# Fitting a minibinder to glutathione gamma-glutamylcysteinyltransferase

The surface this binder covers on Francisella glutathione gamma-glutamylcysteinyltransferase is a patch of helices and loops, where aromatic and aliphatic side chains lie beside lysines. The binder has 91 residues and meets the patch mainly through its first two helices. All structures and binding outcomes here come from computation, and none has been measured.

Target sequence: MKKVIKTLIFCSLAITVINANASPNTTLPTDTNTTRLTLPKNVVGFSTPQGQELLRTAPEKYSQQYWKLAEYFTTENGISFCGPAADVMVLNALGLEPALAPAHREFTIFDQTNIFYNKDLIKDSITPARIYMHGLPLDETAEIINKQETIDAKPVAKVYHANKFKDEAQFKNTLLNSMKEGKYIIINYNRADMGASGGGHFSPLAAYNPKADMWLLMDVARYKYPPAWVKTSDLYKAIQAKDSESHKPRGVIVVSKSDG

Starting binder sequence: MDLSKLNKEEVKLLFNLSFYLYMLDEALGGDIDEAIEILKVYLELVAEYYPDKDKVYEIYEMIIDEAEEEDIEDVVNYVYDKYKERYGKID

This is the structural model for those sequences.
């Protein structure tokens, strides 16, 4: 229990892999991250040859978001901070600037600390300690976005709980239309329903490949899983799970900006 | 640090502010003095909504005084353990 608490507060990447099978006359062993889990068989790892090809062949209208999200790809500050981490990536990818970013002095960038500088969030108990203890449900994760104090344009987060979609086709078409319109998608899903280890999670969807019918999931738990391509059917299944805190199904947040 | 004079809601506030200081300190690469300066921005927002503004500043000073002697991570863990000991879990 004390070890678990320290692990949750201190997220360090300890890479110790002994490459005992290295050829005697070729390359030196390299350290790799051995604590990261193996991706389930039903997904395609981002950095594999197949995963790279899926991005190269994705139409630009369904992959333009990847480049901005990759520029701001971040690791959640703790195992419960997947919502805040996904929010930060999308806010920065939209080119929005926080009104107040003291940790970076003259450089205005969202981070997982400055997204809490809002009195309505405090009033609604959307605080770092609450998230550390309980995580954050879908509606409250969208509220963080909608309450941001920005310099110019303001973010707009629209929530779609899974029960808002009549079927998988409507789910897919809603996400595809959002991608074509230059909007960003945060998915709230249950890892176990995709064959992965764990429960409720948040991460951005960065691209879509229509030939494979797969979405690039940029998993913000970077210490646990790499980014991976996931079938539409698996995502649709994984958003159906109810959140134990909200008692609502999971879903997606579609994020754009407005002039005010 | 002496929590015996704080009620349940005040210990929750202590935990929230100390945990936020810890997050800032980590984000700044362990620059606790800079993290404290940035915490003041959040502190003013909290003070605007908290019923007893003087208590907010009192709790802030308790954290700062303790952070001079201890790593902020250890302060956070101490407050969390004491809250659990008294109240079972944080709401």
């Amino acid at each position: 229990m004390k070890k678990v608490i320290k692990t949750l507060i201190f997220c360090s990447l300890a890479i110790t892999v002994i490459n005992a099978n290295a050829s005697p006359n070729t390359t030196l062993p390299t350290d790799t991250n051995t604590t990261r889990l193996t991706l389930p068989k039903n997904v395609v790892g981002f950095s594999t040859p197949q995963g790279q090809e899926l991005l190269r062949t994705a139409p630009e209208k369904y992959s333009q978001q990847y480049w901005k999200l990759a520029e701001y790809f971040t690791t959640e500050n703790g195992i419960s901070f997947c919502g805040p981490a996904a929010d930060v990536m999308v806010l920065n990818a939209l080119g929005l600037e926080p009104a107040l970013a003291p940790a970076h002095r003259e450089f205005t960038i969202f981070d997982q600390t400055n997204i809490f500088y809002n009195k309505d969030l405090i009033k609604d108990s959307i605080t770092p300690a609450r998230i550390y203890m309980h995580g954050l449900p879908l509606d409250e994760t969208a509220e963080i976005i909608n309450k941001q104090e920005t310099i110019d344009a303001k973010p707009v987060a629209k929530v779609y709980h899974a029960n808002k979609f009549k079927d998988e086709a409507q789910f897919k078409n809603t996400l595809l239309n959002s991608m074509k319109e230059g909007k960003y998608i945060i998915i709230n899903y249950n890892r176990a329903d995709m064959g992965a280890s764990g429960g409720g999670h948040f991460s951005p969807l960065a691209a879509y490949n229509p030939k494979a019918d797969m979405w690039l999931l940029m998993d913000v738990a970077r210490y646990k899983y790499p980014p991976a391509w996931v079938k539409t059917s698996d995502l649709y299944k994984a958003i159906q799970a109810k959140d134990s805190e909200s008692h609502k199904p999971r879903g997606v947040i579609v994020v754009s900006k407005s002039d005010g | 640090m002496d929590l015996s004079k704080l009620n349940k809601e005040e210990v929750k506030l202590l935990f929230n502010l100390s945990f936020y200081l810890y997050m800032l300190d980590e984000a700044l690469g362990g620059d606790i003095d800079e993290a404290i300066e940035i915490l003041k921005v959040y502190l003013e927002l909290v003070a605007e909504y908290y019923p007893d503004k003087d208590k907010v500043y009192e709790i802030y000073e308790m954290i700062i005084d303790e952070a001079e002697e201890e790593d902020i991570e250890d302060v956070v863990n101490y407050v969390y353990d004491k809250y659990k000991e008294r109240y079972g879990k944080i709401d």

Each variant is built on the best design so far and compared with it. Mutations are always in the binder, and target residues are marked as such.

## 1. I38Y and I90Y

I38 in helix 2 rests against target P102 and A103, while loop residue I90 hydrogen-bonds through its backbone to target H134. Is I38Y with I90Y a good or bad idea for binding?

A good idea: predicted affinity rises sharply, and both mutations are carried forward. Y38 lies against target P102, Y90 keeps the backbone bond and adds contact with target M133, and binder V46 now reaches target I122. The rings may bury more surface, though neither can take the credit alone.

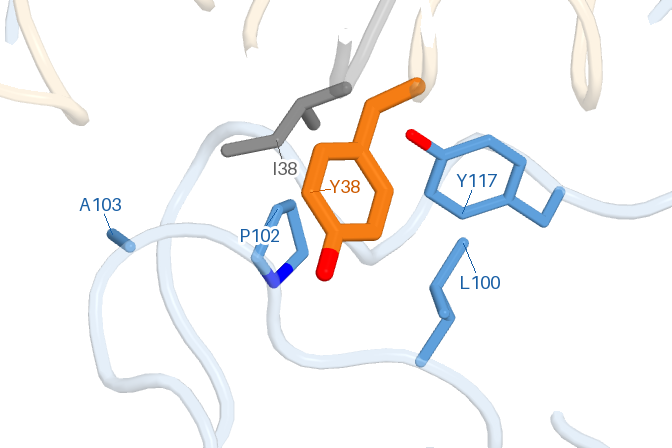
I38Y near target L100, P102, A103 and Y117, with the old side chain gray, the new one orange and target residues blue. These views use one predicted model apiece and draw its polar contacts as dashes; the text counts only contacts that most of the models share.

## 2. F15L and N16R

In helix 1, F15 touches target A129, Y132 and M133. N16 touches target T127 and A129, hydrogen-bonding to the latter's backbone. If I introduce F15L and N16R, does binding go down?

Yes, predicted binding drops steeply, and the pair is discarded. L15 retains only target M133 and R16 only target T127, although binder Y90 gains packing with target R130 and H134. Losing both the ring's coverage and the hydrogen bond probably loosens this part of the helix.

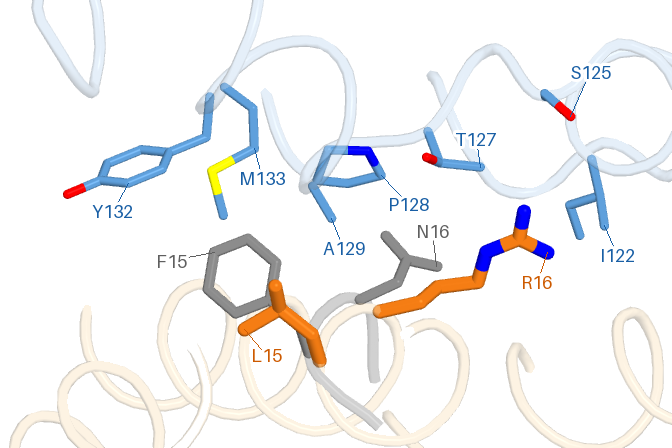
F15L and N16R beside target T127, A129, Y132 and M133.

## 3. Y49V

Y49 in helix 2 leans on target K123. How should the Y49V variant rank against the best design so far?

Above it in predicted binding, so V49 stays. Valine meets target K119, I122 and K123. Elsewhere, binder Y90 gains target A129 and binder L45 loses target I122. The compact side chain seems to fit among the isoleucine and the lysine stems better than a ring does.

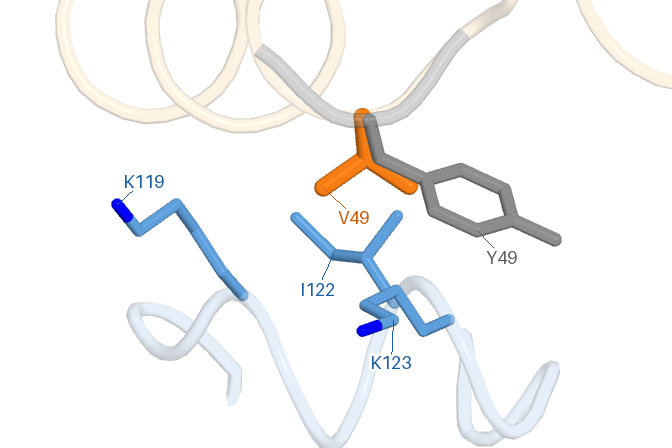
Y49V with target K119, I122 and K123.

## 4. A27I

A27 in helix 1 only grazes target T113. Is A27I a good or bad idea?

A bad idea: modelled binding drops, and alanine stays. Isoleucine makes fuller contact with target T113 and binder E73 reaches target K6, but binder L28 leaves target A103. The added bulk may disturb neighbouring packing.

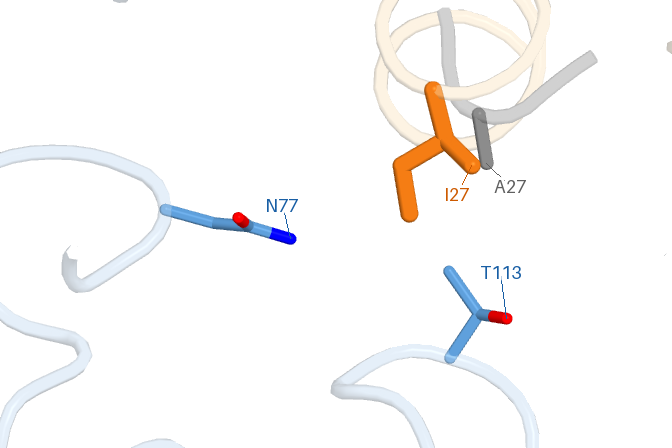
A27I beside target N77 and T113.

## 5. L24Y

L24 in helix 1 also sits against target T113. Does binding fall with L24Y?

Yes, it is predicted to fall, so leucine is retained. Tyrosine still touches target T113 and hydrogen-bonds to both it and target Y117. However, the binder shifts, its Y20 loses a hydrogen bond to target Y117, and its L28 loses target A103. The new bonds apparently do not repay the rearrangement.

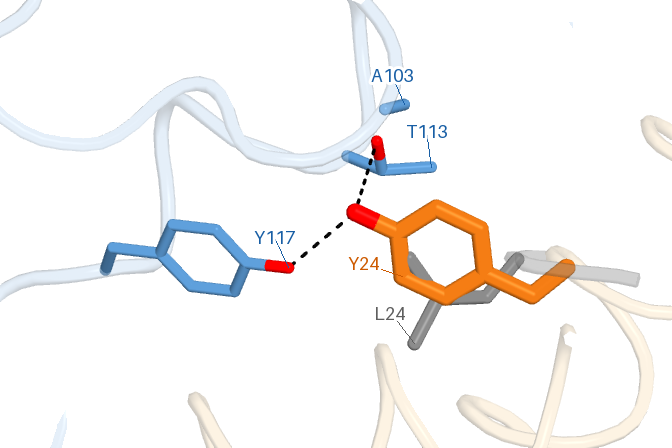
L24Y among target A103, T113 and Y117.

## 6. Y20V and Y38W

Y20 in helix 1 contacts target T113, Y117 and P128, with hydrogen bonds to that threonine's backbone and that tyrosine. Y38 now touches target P102 and A103, bonding to the proline's backbone. Where does Y20V with Y38W rank?

About level with the best design so far in predicted binding, and it is not adopted. V20 keeps only target P128. W38 rests on target P102 and bonds through its own backbone to target Y117. A loss at one site could be offsetting a gain at the other.

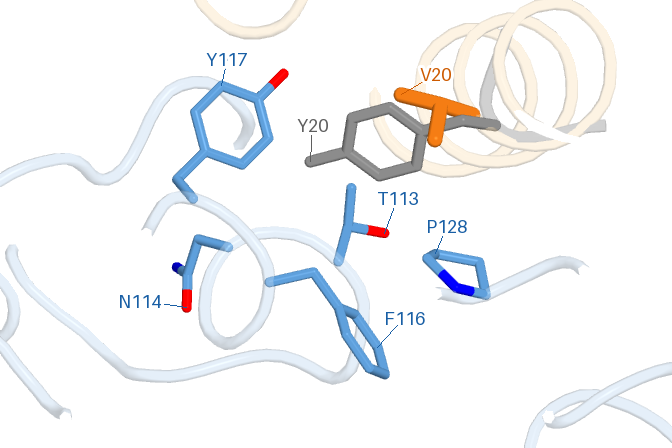
Y20V facing target T113, Y117 and P128.

## 7. Y20R and A27Q

With Y20 spanning target T113, Y117 and P128, and A27 just brushing the threonine, is Y20R with A27Q a good or bad idea?

A bad idea: computed binding is much weaker, and neither is kept. R20 preserves the hydrogen bonds but packs only against target Y117, while Q27 bonds to target D111 and T113. Binder N16 loses its bond to target A129, and binder L24 parts from target T113. Polar contacts seem a poor substitute for the lost packing.

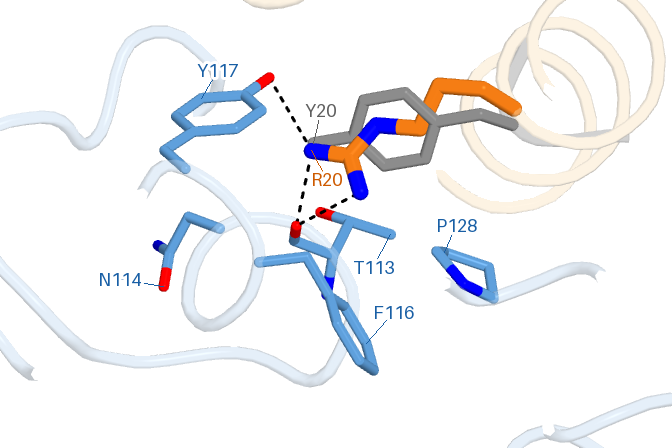
Y20R facing target T113, Y117 and P128.

## 8. M23N and E34D

M23 in helix 1 nestles against target F81, T113 and P128, and E34 in helix 2 forms a salt bridge with target R105. If I make M23N and E34D, does binding go down?

Yes, predicted binding falls a long way, and both are rejected. N23 trades the packing for a hydrogen bond to target N77, and D34 has no lasting target contact. Asparagine is probably too short and polar for its site, while aspartate may not reach the arginine.

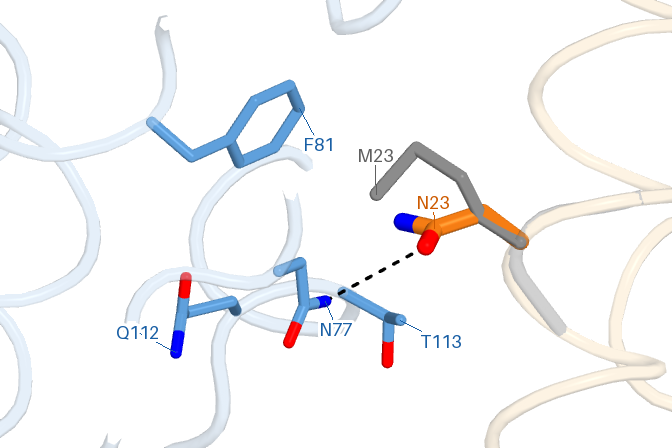
M23N near target N77, F81, Q112 and T113, with the old binder laid onto the new pose.

## 9. L24V and V41F

L24 touches target T113, and V41 in helix 2 touches target L100 and Y117. How should L24V with V41F be ranked?

Below the best design so far in modelled binding, so it is set aside. Both positions keep their partners and F41 adds target P102, but binder L28 again loses target A103. That loss may contribute, though the contacts give no clear explanation.

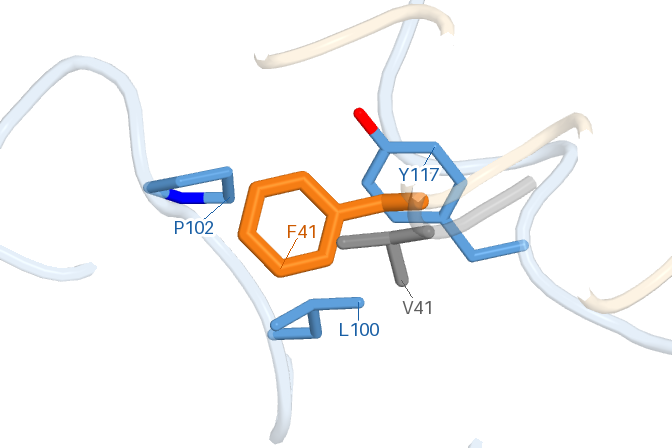
V41F against target L100, P102 and Y117.

## 10. Y42M and V49W

Along helix 2, Y42 covers target F116, Y117 and I122, and V49 meets target K119, I122 and K123. Are Y42M and V49W together a good or bad idea?

A bad idea: expected affinity falls sharply, and neither goes forward. M42 loses target F116, and W49 loses target K119. The binder shifts, separating its N16 from target A129 and its F19 from target F81. Changing the shape of helix 2 appears to unsettle helix 1 too.

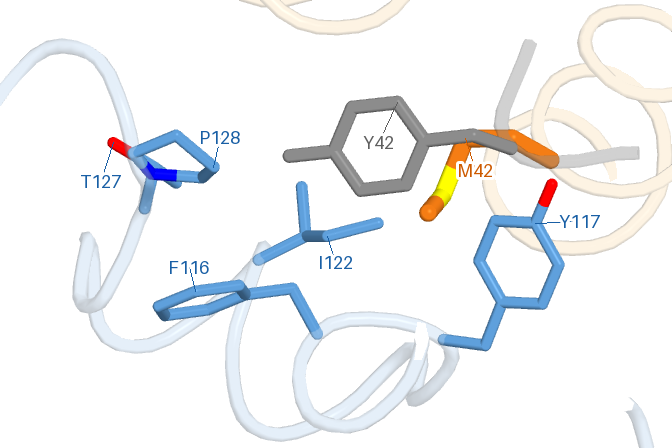
Y42M beside target F116, Y117 and I122.

## 11. Y38F and V49Y

Y38 touches target P102 and A103 and bonds to the proline's backbone, while V49 sits among target K119, I122 and K123. Do Y38F and V49Y lower binding?

Yes, greatly in the prediction, and the pair is dropped. F38 retains target P102 but lacks the hydrogen bond, and Y49 finds no stable partner. Variant 3 already favors valine over tyrosine at 49, and removing the hydroxyl at 38 may add to the cost.

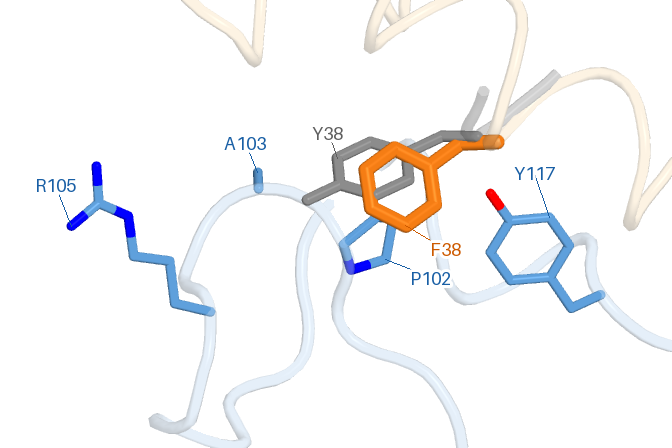
Y38F near target P102, A103, R105 and Y117.

## 12. F19Y and Y42A

F19 in helix 1 contacts target F81, P128 and Y132, and Y42 contacts target F116, Y117 and I122. Where does F19Y with Y42A belong in the ranking?

Far below the best design so far in predicted binding, so neither is kept. Y19 has the same partners as before, but A42 reaches only target Y117. Binder Y20 switches its hydrogen bond from the backbone of target T113 to that of target F116, and binder N16 leaves target A129. A gap at 42 is a plausible cause, though the new hydroxyl at 19 could also hurt.

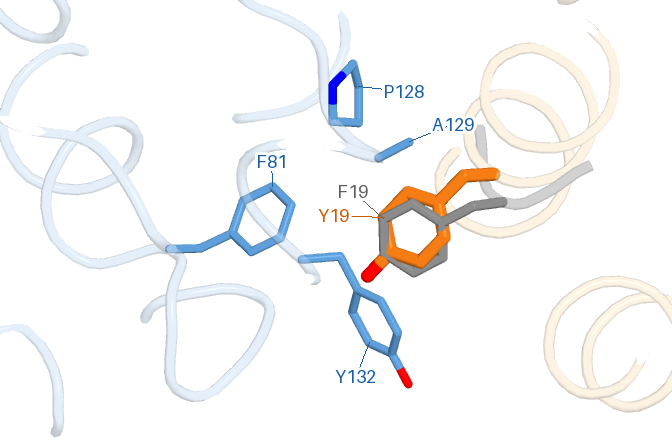
F19Y among target F81, P128, A129 and Y132.

## 13. Y20F and Y80R

Y20 lies across target T113, Y117 and P128, hydrogen-bonding to the first two, and Y80 in helix 4 touches target M133. Is Y20F with Y80R a good or bad idea?

A good idea: predicted affinity rises, and both are carried forward. F20 keeps the packing without the hydrogen bonds. R80 lies along target Y132 and M133 and bonds to the tyrosine. Binder K84 also reaches target M133, and the backbone of binder Y38 bonds to target Y117. The hydroxyl at 20 looks dispensable here, but either mutation could supply the gain.

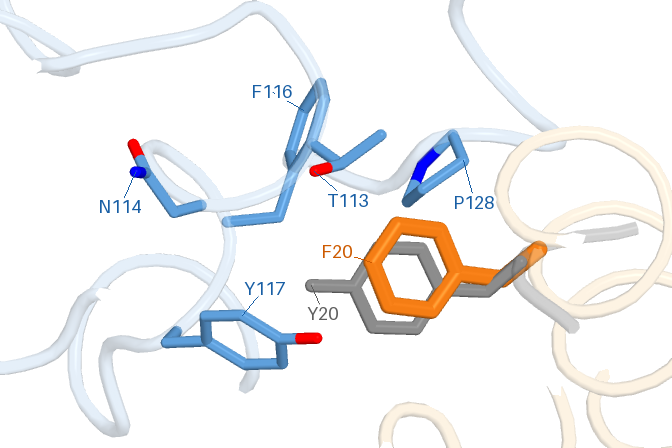
Y20F facing target T113, Y117 and P128.

## 14. M23L and Y42I

M23 rests against target F81, T113 and P128, and Y42 against target F116, Y117 and I122. If I introduce M23L and Y42I, does binding go down?

Yes, modelled binding drops heavily, and both are discarded. L23 keeps methionine's partners and adds target N77, whereas I42 loses target F116. Binder N16 loses target A129, and binder F20 loses target T113. Every replacement of Y42 comes with lost contacts to target F116 and A129, suggesting that its ring helps seat both helices, although it is never mutated alone.

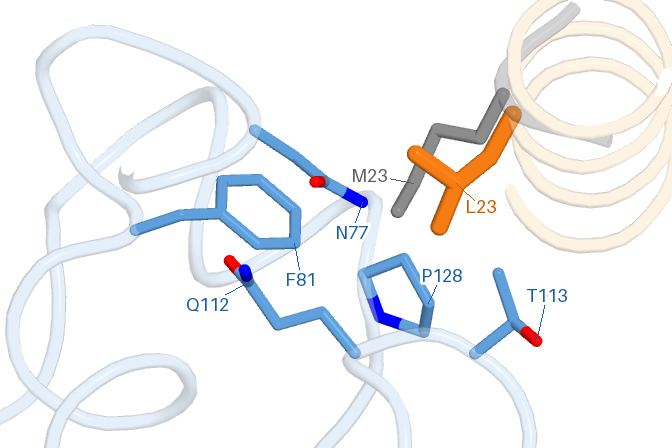
M23L near target N77, F81, T113 and P128.

## The best design and what the target wants

Variant 13 is the best overall. It carries Y20F, I38Y, Y49V, Y80R and I90Y, and is predicted to bind far better than the start, with a confidently modelled interface.

Final binder sequence: MDLSKLNKEEVKLLFNLSFFLYMLDEALGGDIDEAIEYLKVYLELVAEVYPDKDKVYEIYEMIIDEAEEEDIEDVVNYVRDKYKERYGKYD

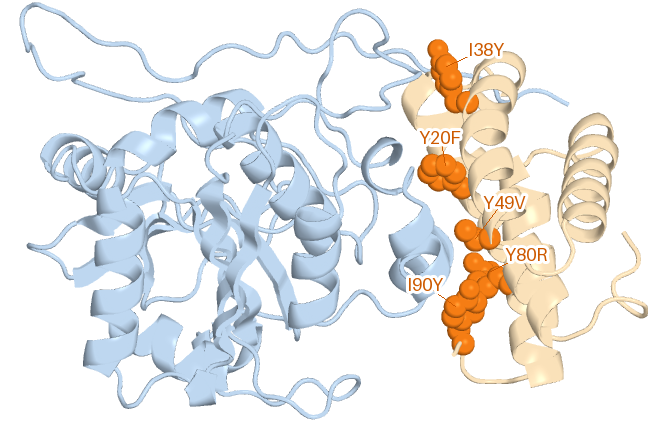
The final complex, with the target pale blue, the binder pale orange and side chains that differ from the start as orange spheres.

The predictions favor a largely nonpolar face on helix 1, with aromatic rings at 15, 19 and 20 and methionine at 23 covering target F81, T113, Y117, P128, Y132 and M133. Asparagine at 16 adds a hydrogen bond to the backbone of target A129.

On helix 2, they favor tyrosine at 38 beside target P102, tyrosine at 42 across target F116, Y117 and I122, and a compact valine at 49, next to the salt bridge between binder E48 and target K119. Arginine at 80 and tyrosine at 90, each introduced in a pair, extend the interface over target Y132, M133 and H134.

The predictions count against extra bulk at 24 or 27 and large rings at 49. With less certainty, since the mutations come in pairs, they also discourage polar replacements for the packing residues at 20 or 23 and removal of the rings at 15 or 42. Across these variants, a new hydrogen bond seldom makes up for disturbed packing.